Mutations in an antibody Fv against an S1 RNA-binding domain-containing protein

Target, an S1 RNA-binding domain-containing protein: MSIAKGQIVEGVVTGITNFGAFIELPGGITGLVHISEVADTYVKDVNDFLKDRDKVKVKVINIDDKGKIGLSIRQAKVKPKKPDISFEDKLSKFIKDSEEKLAFLKKNTEQKRRRNSRS

Starting Fv, heavy chain (HC) and light chain (LC): VH: EVQLVESGGGLVQPGGSLRLSCAASGFTFSDSEMHWVRQAPGKGLEWVASINPYNGGTSYADSVKGRFTISADTSKNTAYLQMNSLRAEDTAVYYCARGSFDTSNKYFVDQAIDYWGQGTLVTVSS VL: DIQMTQSPSSLSASVGDRVTITCRASQSIGYDLAWYQQKPGKAPKLLIYSADTLQSGVPSRFSGSRSGTDFTLTISSLQPEDFATYYCQQDNISTPPLTFGQGTKVEIK

Predicted starting complex, target first:
Amino acid sequence: MSIAKGQIVEGVVTGITNFGAFIELPGGITGLVHISEVADTYVKDVNDFLKDRDKVKVKVINIDDKGKIGLSIRQAKVKPKKPDISFEDKLSKFIKDSEEKLAFLKKNTEQKRRRNSRS
Amino acid sequence: EVQLVESGGGLVQPGGSLRLSCAASGFTFSDSEMHWVRQAPGKGLEWVASINPYNGGTSYADSVKGRFTISADTSKNTAYLQMNSLRAEDTAVYYCARGSFDTSNKYFVDQAIDYWGQGTLVTVSS
Amino acid sequence: DIQMTQSPSSLSASVGDRVTITCRASQSIGYDLAWYQQKPGKAPKLLIYSADTLQSGVPSRFSGSRSGTDFTLTISSLQPEDFATYYCQQDNISTPPLTFGQGTKVEIK
Repeated sequence: MSIAKGQIVEGVVTGITNFGAFIELPGGITGLVHISEVADTYVKDVNDFLKDRDKVKVKVINIDDKGKIGLSIRQAKVKPKKPDISFEDKLSKFIKDSEEKLAFLKKNTEQKRRRNSRS
Repeated sequence: EVQLVESGGGLVQPGGSLRLSCAASGFTFSDSEMHWVRQAPGKGLEWVASINPYNGGTSYADSVKGRFTISADTSKNTAYLQMNSLRAEDTAVYYCARGSFDTSNKYFVDQAIDYWGQGTLVTVSS
Repeated sequence: DIQMTQSPSSLSASVGDRVTITCRASQSIGYDLAWYQQKPGKAPKLLIYSADTLQSGVPSRFSGSRSGTDFTLTISSLQPEDFATYYCQQDNISTPPLTFGQGTKVEIK
């Protein structure tokens, strides 16, 4: 099963840390849910929301140039009321195109920032 | 500053036991992996065991499975290596090391074993 | 189990030389590869993590790269303090064993 940005899949919690949770996805691939992406409310301790071996739905929000996968539990909660959307389809396309451009630029910047932040 | 201080090494006869300690300070112990790595005199580095203090997961090299037990006490910020049924080939300097995570990017994380203790010598001899 | 084959076992070089050390994993390990420097009587020191990311405080003459299961540590211009033994390691706790290469001793020519 290939994993793509925007996809919602079920995974299993395999590790909990102070910065988030590691999630094993179908195919044995591991991704990270950052603490800010665990819930819509402020999360002080990931252990208050997740336990090892929990099954959780996650959205793939980023894939880096090394194949590492960023996940979100918060964004996988998808049941907003859908508006009448001809205008919103056009706006969403514009926003999506802009996000893709920003994600490309962010990927180049992330290589530099990752190196600097290890200290 | 991060500090890791090993202790508990010494001379022991074959079949004996020792318990090594790794006292940690200067970081949040529960956020870090802990590793034991050994180096026999004049030889290279050999991974021995690892523990994740926040969920208790452990792993061992095949050469020590069933004889060595890694553990941690988060209330004391200390990792341990219980070594039983010691053999001459277990003679080495034993290092503890911290595994940390680069968390600057909220999309992904990299691991690194970035701080090492000074080592403690274990000699297994008749 | 993952095996890490490091080459050469030793090398002699002069100050200013470009030094290249290679490490081959017996199976895919992605980017979960670290490089360490060790001087006699001292603990190892991390140089590179994630195959190509330079650890903070490590001089920029050190670099790492990956091509499939082949990994390379490069010292672009060898300095007197760089004479040491270098080790690679598969360092992901989720995929044990966390195997080291056998080491490469870099000696003064």

Numbering ran sequentially along each chain, and residues without an HC or LC label belong to the target. Structures and outcomes were computed, not measured, with each effect drawn from a comparison of predicted interfaces.

The site lay mainly across the target's strands and adjoining loops. In CDR-H3, HC Phe101, HC Thr103 and HC Val109 gathered on a hydrophobic patch formed by Phe19, Phe22 and Leu32. HC Lys106 lay against His34, HC Tyr107 against Ile61 and Asn62, and HC Phe108 against Asp64 and Lys68. HC Asp31 and HC Tyr54 covered Ile16 to Asn18, while HC Asp110 and LC Asp52 formed salt bridges with Lys68 and Lys66, respectively. Each variant was made from the best design so far, called the parent, and compared with it.

1. What HC N55Q/S100Q/V109W did to predicted binding was essentially nothing, and the parent was kept. HC Val109 had contacted Phe19, Phe22 and Leu32 and made a backbone hydrogen bond with Lys68. In a shifted pose, the larger tryptophan reached Thr30 and Gly31 but gave up Phe19 and that bond. HC 55 exchanged glancing contact with Thr14 and Gly15 for packing against Ile16 and Asp52, HC 100 stayed off the target, and LC Asp32 gained a salt bridge to Lys68. Gains and losses may have cancelled.

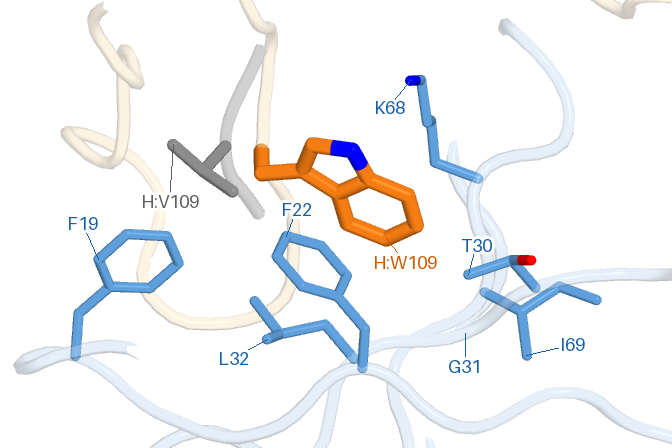
HC V109W, with the old binder laid onto the new pose, the old side chain gray, the new one orange, and target residues including Phe19, Phe22, Thr30 and Leu32 blue. The close-ups each come from a single predicted structure, whose polar contacts are dashed; a bond that most other predictions lack is treated as absent in the text.

2. Introducing HC T103M brought a decline in predicted binding. The threonine had rested against Phe19, and the methionine variant could not be placed reliably. A short, branched side chain may have suited the space beside that ring better than a long, flexible one.

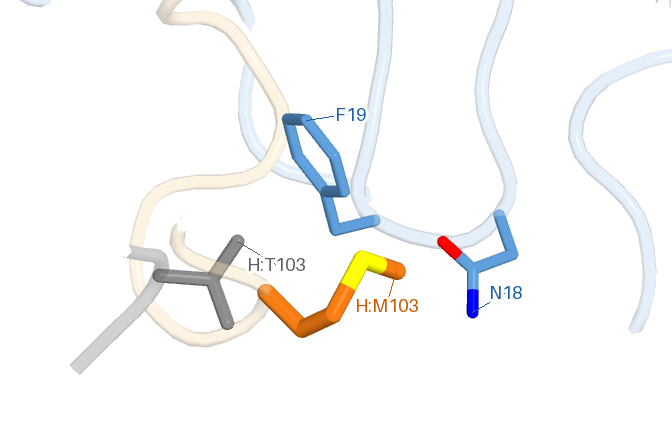
HC T103M, laid onto the parent's pose, beside target Asn18 and Phe19.

3. HC F108Y was computed to be unfavorable against the target. The phenylalanine had lain against Asp64 and Lys68, and the variant gave no trustworthy pose to compare. Tyrosine adds only a hydroxyl, so the ring tip possibly lacked either the room or a hydrogen-bonding partner for it.

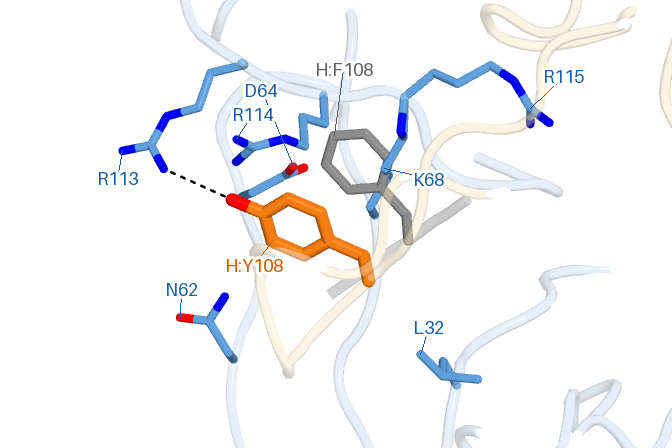
HC F108Y among target residues including Leu32, Asn62, Asp64 and Lys68.

4. If tested, HC F101M/S104E/N105D was expected to come out behind the parent. HC Phe101 had contacted Phe19 and Phe22, whereas HC Ser104 and HC Asn105 had no regular partners. The variant's placement was uncertain. Losing ring-to-ring packing was a plausible cause, but it could not be separated from the addition of two negative charges to the loop.

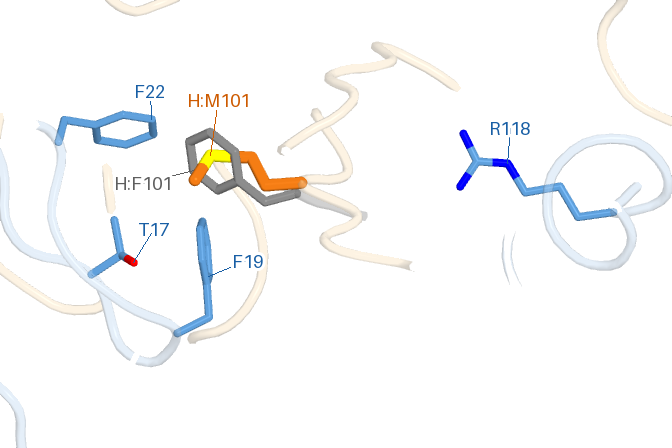
HC F101M with target Thr17, Phe19, Phe22 and Arg118.

5. HC F101N/Y107L/F108Y was a predicted loss for binding, with no dependable pose. It removed the HC 101 ring from Phe19 and Phe22 and the HC 107 ring from Ile61 and Asn62. It also included HC F108Y, already unfavorable alone, so the cost of the other two mutations remained unknown.

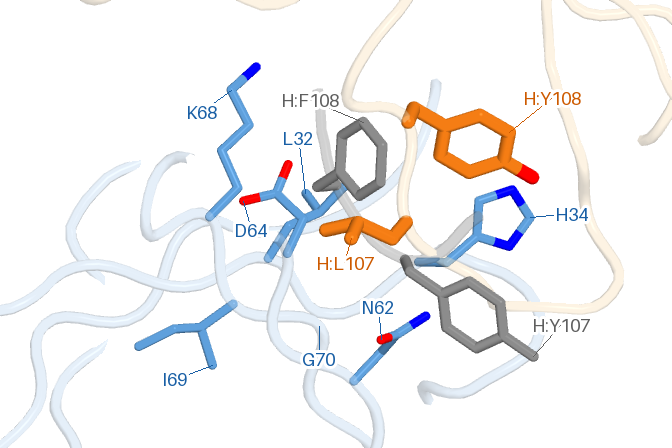
HC Y107L/F108Y with target residues including His34, Asn62, Asp64 and Lys68.

6. In the HC F101E variant, modelled binding was weaker than in the parent. The new contacts could not be determined, but this time the mutation stood alone. A carboxylate is costly to strip of water and was probably a poor substitute for an aromatic ring against Phe19 and Phe22.

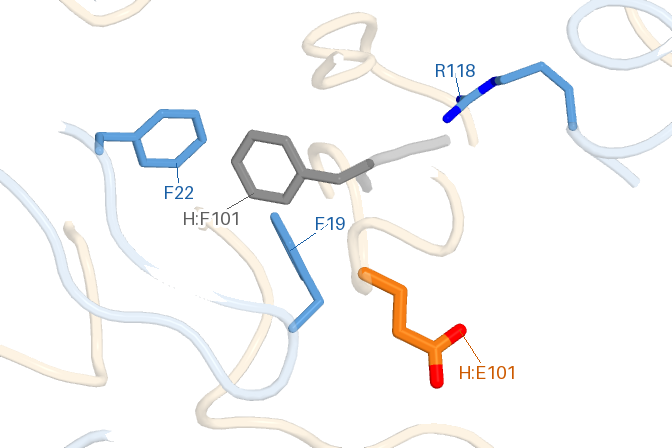
HC F101E, laid onto the parent's pose, with target Phe19, Phe22 and Arg118.

7. HC S100Q did essentially nothing to predicted binding. The pose moved, but neither serine nor glutamine engaged the target consistently, which fitted the lack of effect. The starting design remained the parent.

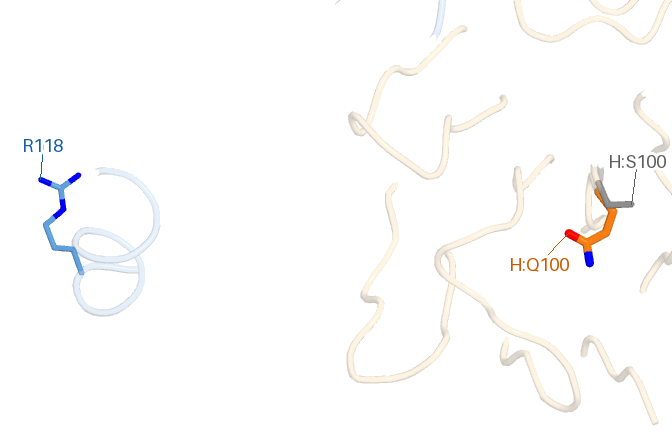
HC S100Q with target Arg118.

8. Introducing HC S100T/Q111F/I113T gave no real shift in computed binding. HC Phe111 reached Phe22, where the glutamine had made no lasting contact, while HC 100 and HC 113 stayed unengaged. As the pose changed, HC Asn52 gained a hydrogen bond to the Ile16 backbone and LC Asp32 a salt bridge to Lys68. The contacts did not explain why these additions brought no benefit, and the mutations were dropped.

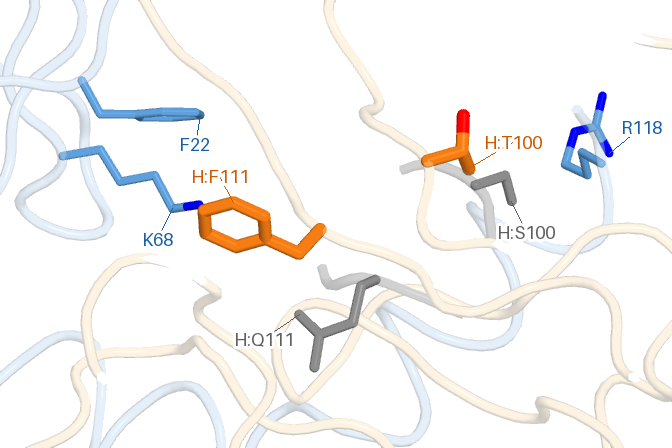
HC S100T/Q111F with target Phe22, Lys68 and Arg118.

9. HC F101Y was computed to be favorable against the target, and the variant became the parent. Tyrosine preserved the aromatic packing with Phe19 and Phe22 and also reached Thr17. The pose adjusted, bringing HC Asn52 into a hydrogen bond with the Ile16 backbone, HC Tyr54 against Asn47 and LC Ser94 against Phe22. A ring with a polar tip seemed to suit the border between the hydrophobic patch and Thr17, though the gain may also have come from those other contacts.

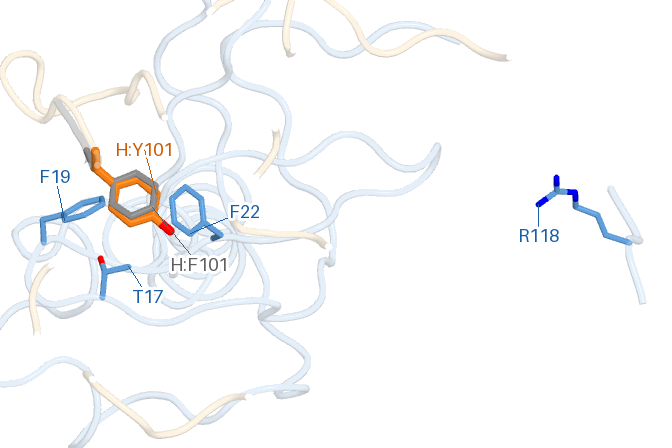
HC F101Y with target Thr17, Phe19, Phe22 and Arg118.

10. HC G57R/K106Y with LC I93L was expected to come out ahead of the parent, and all three mutations were carried forward. HC Gly57 had only grazed Asp52. Arginine formed a salt bridge with it and a hydrogen bond to the Thr14 backbone, although it also approached the like charge of Arg53. HC Lys106 had contacted His34 alone, whereas tyrosine extended across His34, Ser36 and Glu37 and hydrogen-bonded to Glu37. LC 93 had no stable partner before or after. In the shifted pose, HC Phe108 gained Gly70 and HC Tyr101 lost Thr17. The HC mutations looked the likelier contributors, but neither was tried alone.

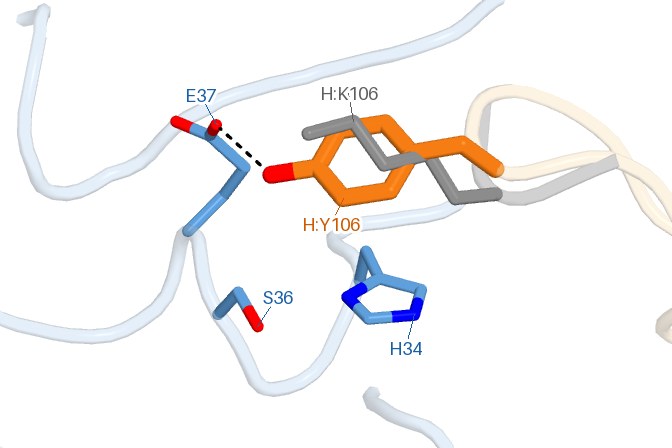
HC K106Y with target His34, Ser36 and Glu37.

11. HC Y54Q/D110L with LC D52I was a large predicted loss for binding. In the parent, HC Tyr54 had lain against Ile16, Thr17 and Asn47 and hydrogen-bonded to Asp45, while HC Asp110 and LC Asp52 had paired with Lys68 and Lys66. No convincing pose emerged for the variant. Leucine and isoleucine cannot form salt bridges, and glutamine lacks tyrosine's broad face, so any of the three could have contributed.

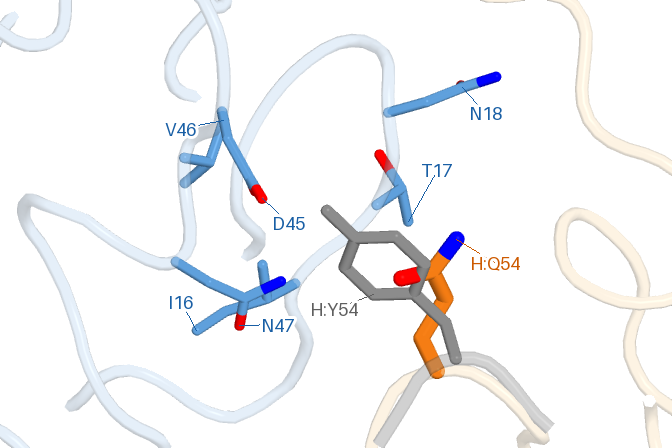
HC Y54Q, laid onto the parent's pose, with target residues including Ile16, Thr17, Asp45 and Asn47.

12. In the LC T95H variant, modelled binding was about as strong as in the parent. The threonine had no persistent contact and the histidine only brushed Glu24, apparently too lightly to matter. The mutation was not kept.

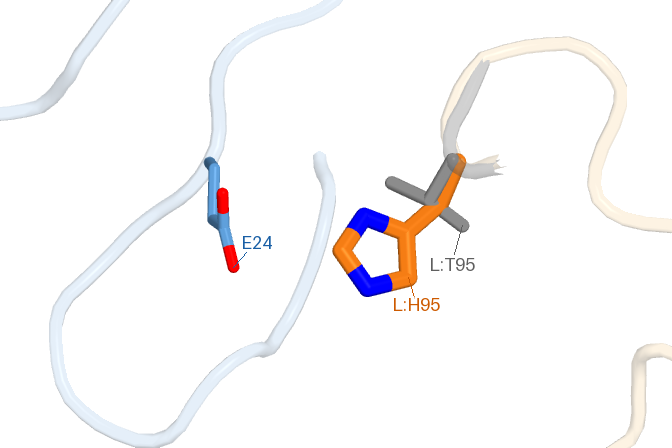
LC T95H near target Glu24, with the old binder laid onto the new pose.

13. What HC V109L did to predicted binding was reduce it sharply. Leucine still met Phe19, Phe22 and Leu32, but the backbone hydrogen bond with Lys68 disappeared. HC Tyr106 also lost Ser36, and HC Phe108 lost Ile63. New contacts from HC Asp31 to Phe19, HC Tyr54 to the Val46 backbone and HC Tyr101 to Thr17 did not compensate. The longer side chain may have disturbed the seating of the loop. Size alone was an incomplete explanation, since tryptophan had been tolerated in variant 1, albeit in an earlier parent and alongside other mutations.

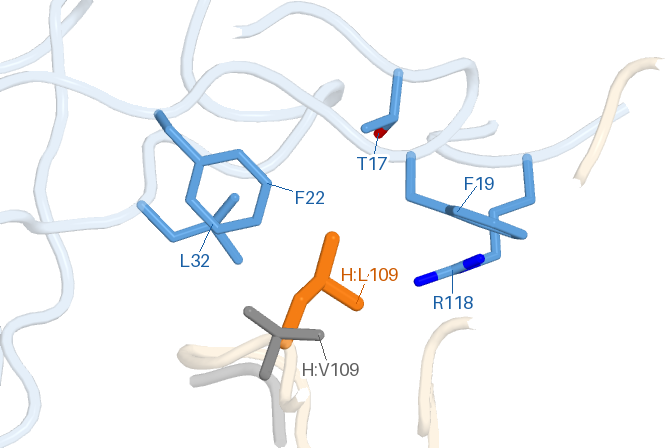
HC V109L with target residues including Phe19, Phe22 and Leu32.

14. Introducing LC N92T gave an improvement in predicted binding, and it was carried forward. Neither asparagine nor threonine held a contact with the target. The pose shifted, however, so that neighboring LC Leu93 settled against Phe22 and Thr30 and HC Asn55 hydrogen-bonded to Asp52. The effect was presumably indirect, with the branched threonine perhaps altering how CDR-L3 presented the leucine.

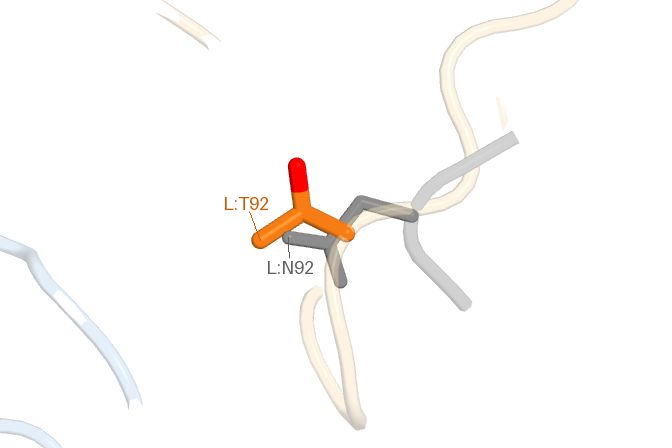
LC N92T, with no target residue near enough to be drawn.

15. HC Y101F with LC D32Y/T95H had no appreciable computed effect against the target, and the parent was kept. HC Tyr101 was by then back in contact with Thr17 as well as Phe19 and Phe22, and phenylalanine retained all of these. LC 32 remained marginal, skimming Lys68 as aspartate and Thr30 and Lys68 as tyrosine. LC 95 went from grazing Thr30 to resting against Thr14. The pose moved, and HC Val109 lost its backbone hydrogen bond with Lys68, suggesting that loss of this bond did not by itself account for variant 13.

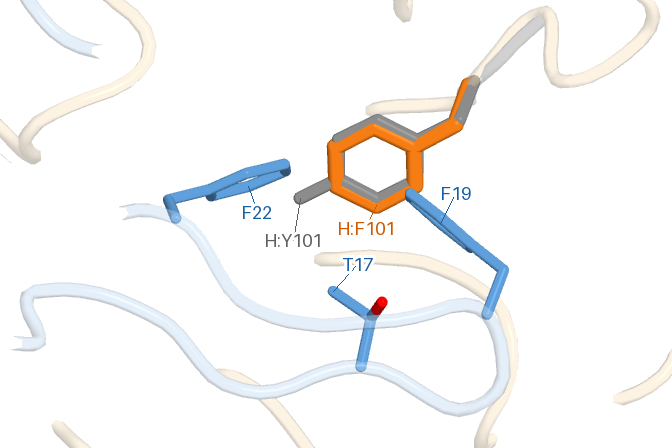
HC Y101F with target Thr17, Phe19 and Phe22.

16. Taken alone, HC Y101F was expected to come out behind the parent. Phenylalanine kept Phe19 and Phe22 but lost Thr17, consistent with the benefit of the hydroxyl in variant 9. One or both LC mutations in variant 15 had probably offset this cost. Tyrosine was retained.

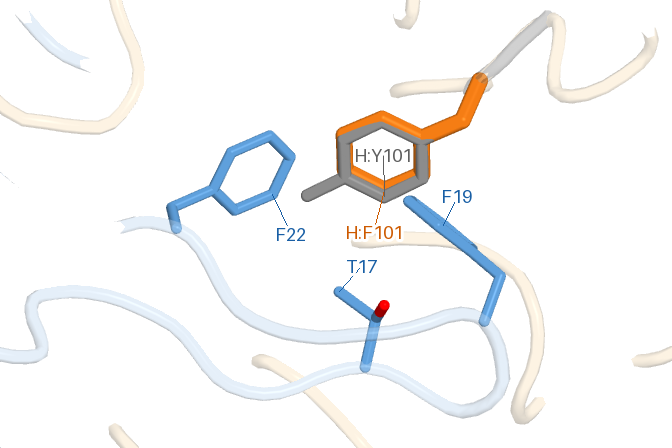
HC Y101F beside target Thr17, Phe19 and Phe22.

The best design overall was variant 14, carrying HC G57R/F101Y/K106Y and LC N92T/I93L. Its predicted binding was far better than that of the starting Fv, and its interface was modelled with moderate confidence.

Final Fv: VH: EVQLVESGGGLVQPGGSLRLSCAASGFTFSDSEMHWVRQAPGKGLEWVASINPYNGRTSYADSVKGRFTISADTSKNTAYLQMNSLRAEDTAVYYCARGSYDTSNYYFVDQAIDYWGQGTLVTVSS VL: DIQMTQSPSSLSASVGDRVTITCRASQSIGYDLAWYQQKPGKAPKLLIYSADTLQSGVPSRFSGSRSGTDFTLTISSLQPEDFATYYCQQDTLSTPPLTFGQGTKVEIK

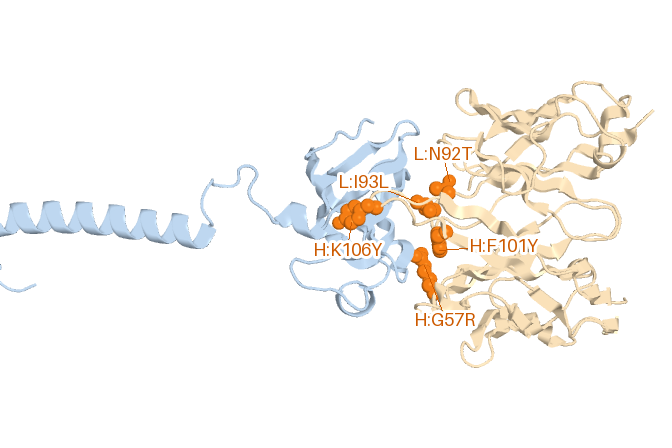
The whole final complex, with the target pale blue, the binder pale orange and the side chains that differ from the start as orange spheres.

At the center of the site, the predictions favored close-fitting hydrophobic cover for Phe19, Phe22 and Leu32. This came from an aromatic ring at HC 101, preferably tyrosine, with threonine at HC 103 and valine at HC 109. Phenylalanine was preferred to tyrosine at HC 108, and HC Tyr107 covered Ile61 and Asn62. Threonine at LC 92 helped, apparently indirectly, with LC Leu93 joining the patch at Phe22.

Around that center, the favored designs matched the target's polar groups. HC Asp110 and LC Asp52 paired with Lys68 and Lys66, HC Arg57 with Asp52, HC Tyr54 with Asp45, and HC Tyr106 with Glu37. These positions were only ever changed in groups, so their individual worth remained uncertain.

The predictions disfavored glutamate at HC 101, methionine at HC 103 and, most strongly, leucine at HC 109 or the joint removal of HC Tyr54 and the two lysine-pairing aspartates. The variants involving HC 100 or LC 95 made little difference. Even conservative swaps in CDR-H3 called for care, since an added hydroxyl improved predicted binding at HC 101 and reduced it at HC 108.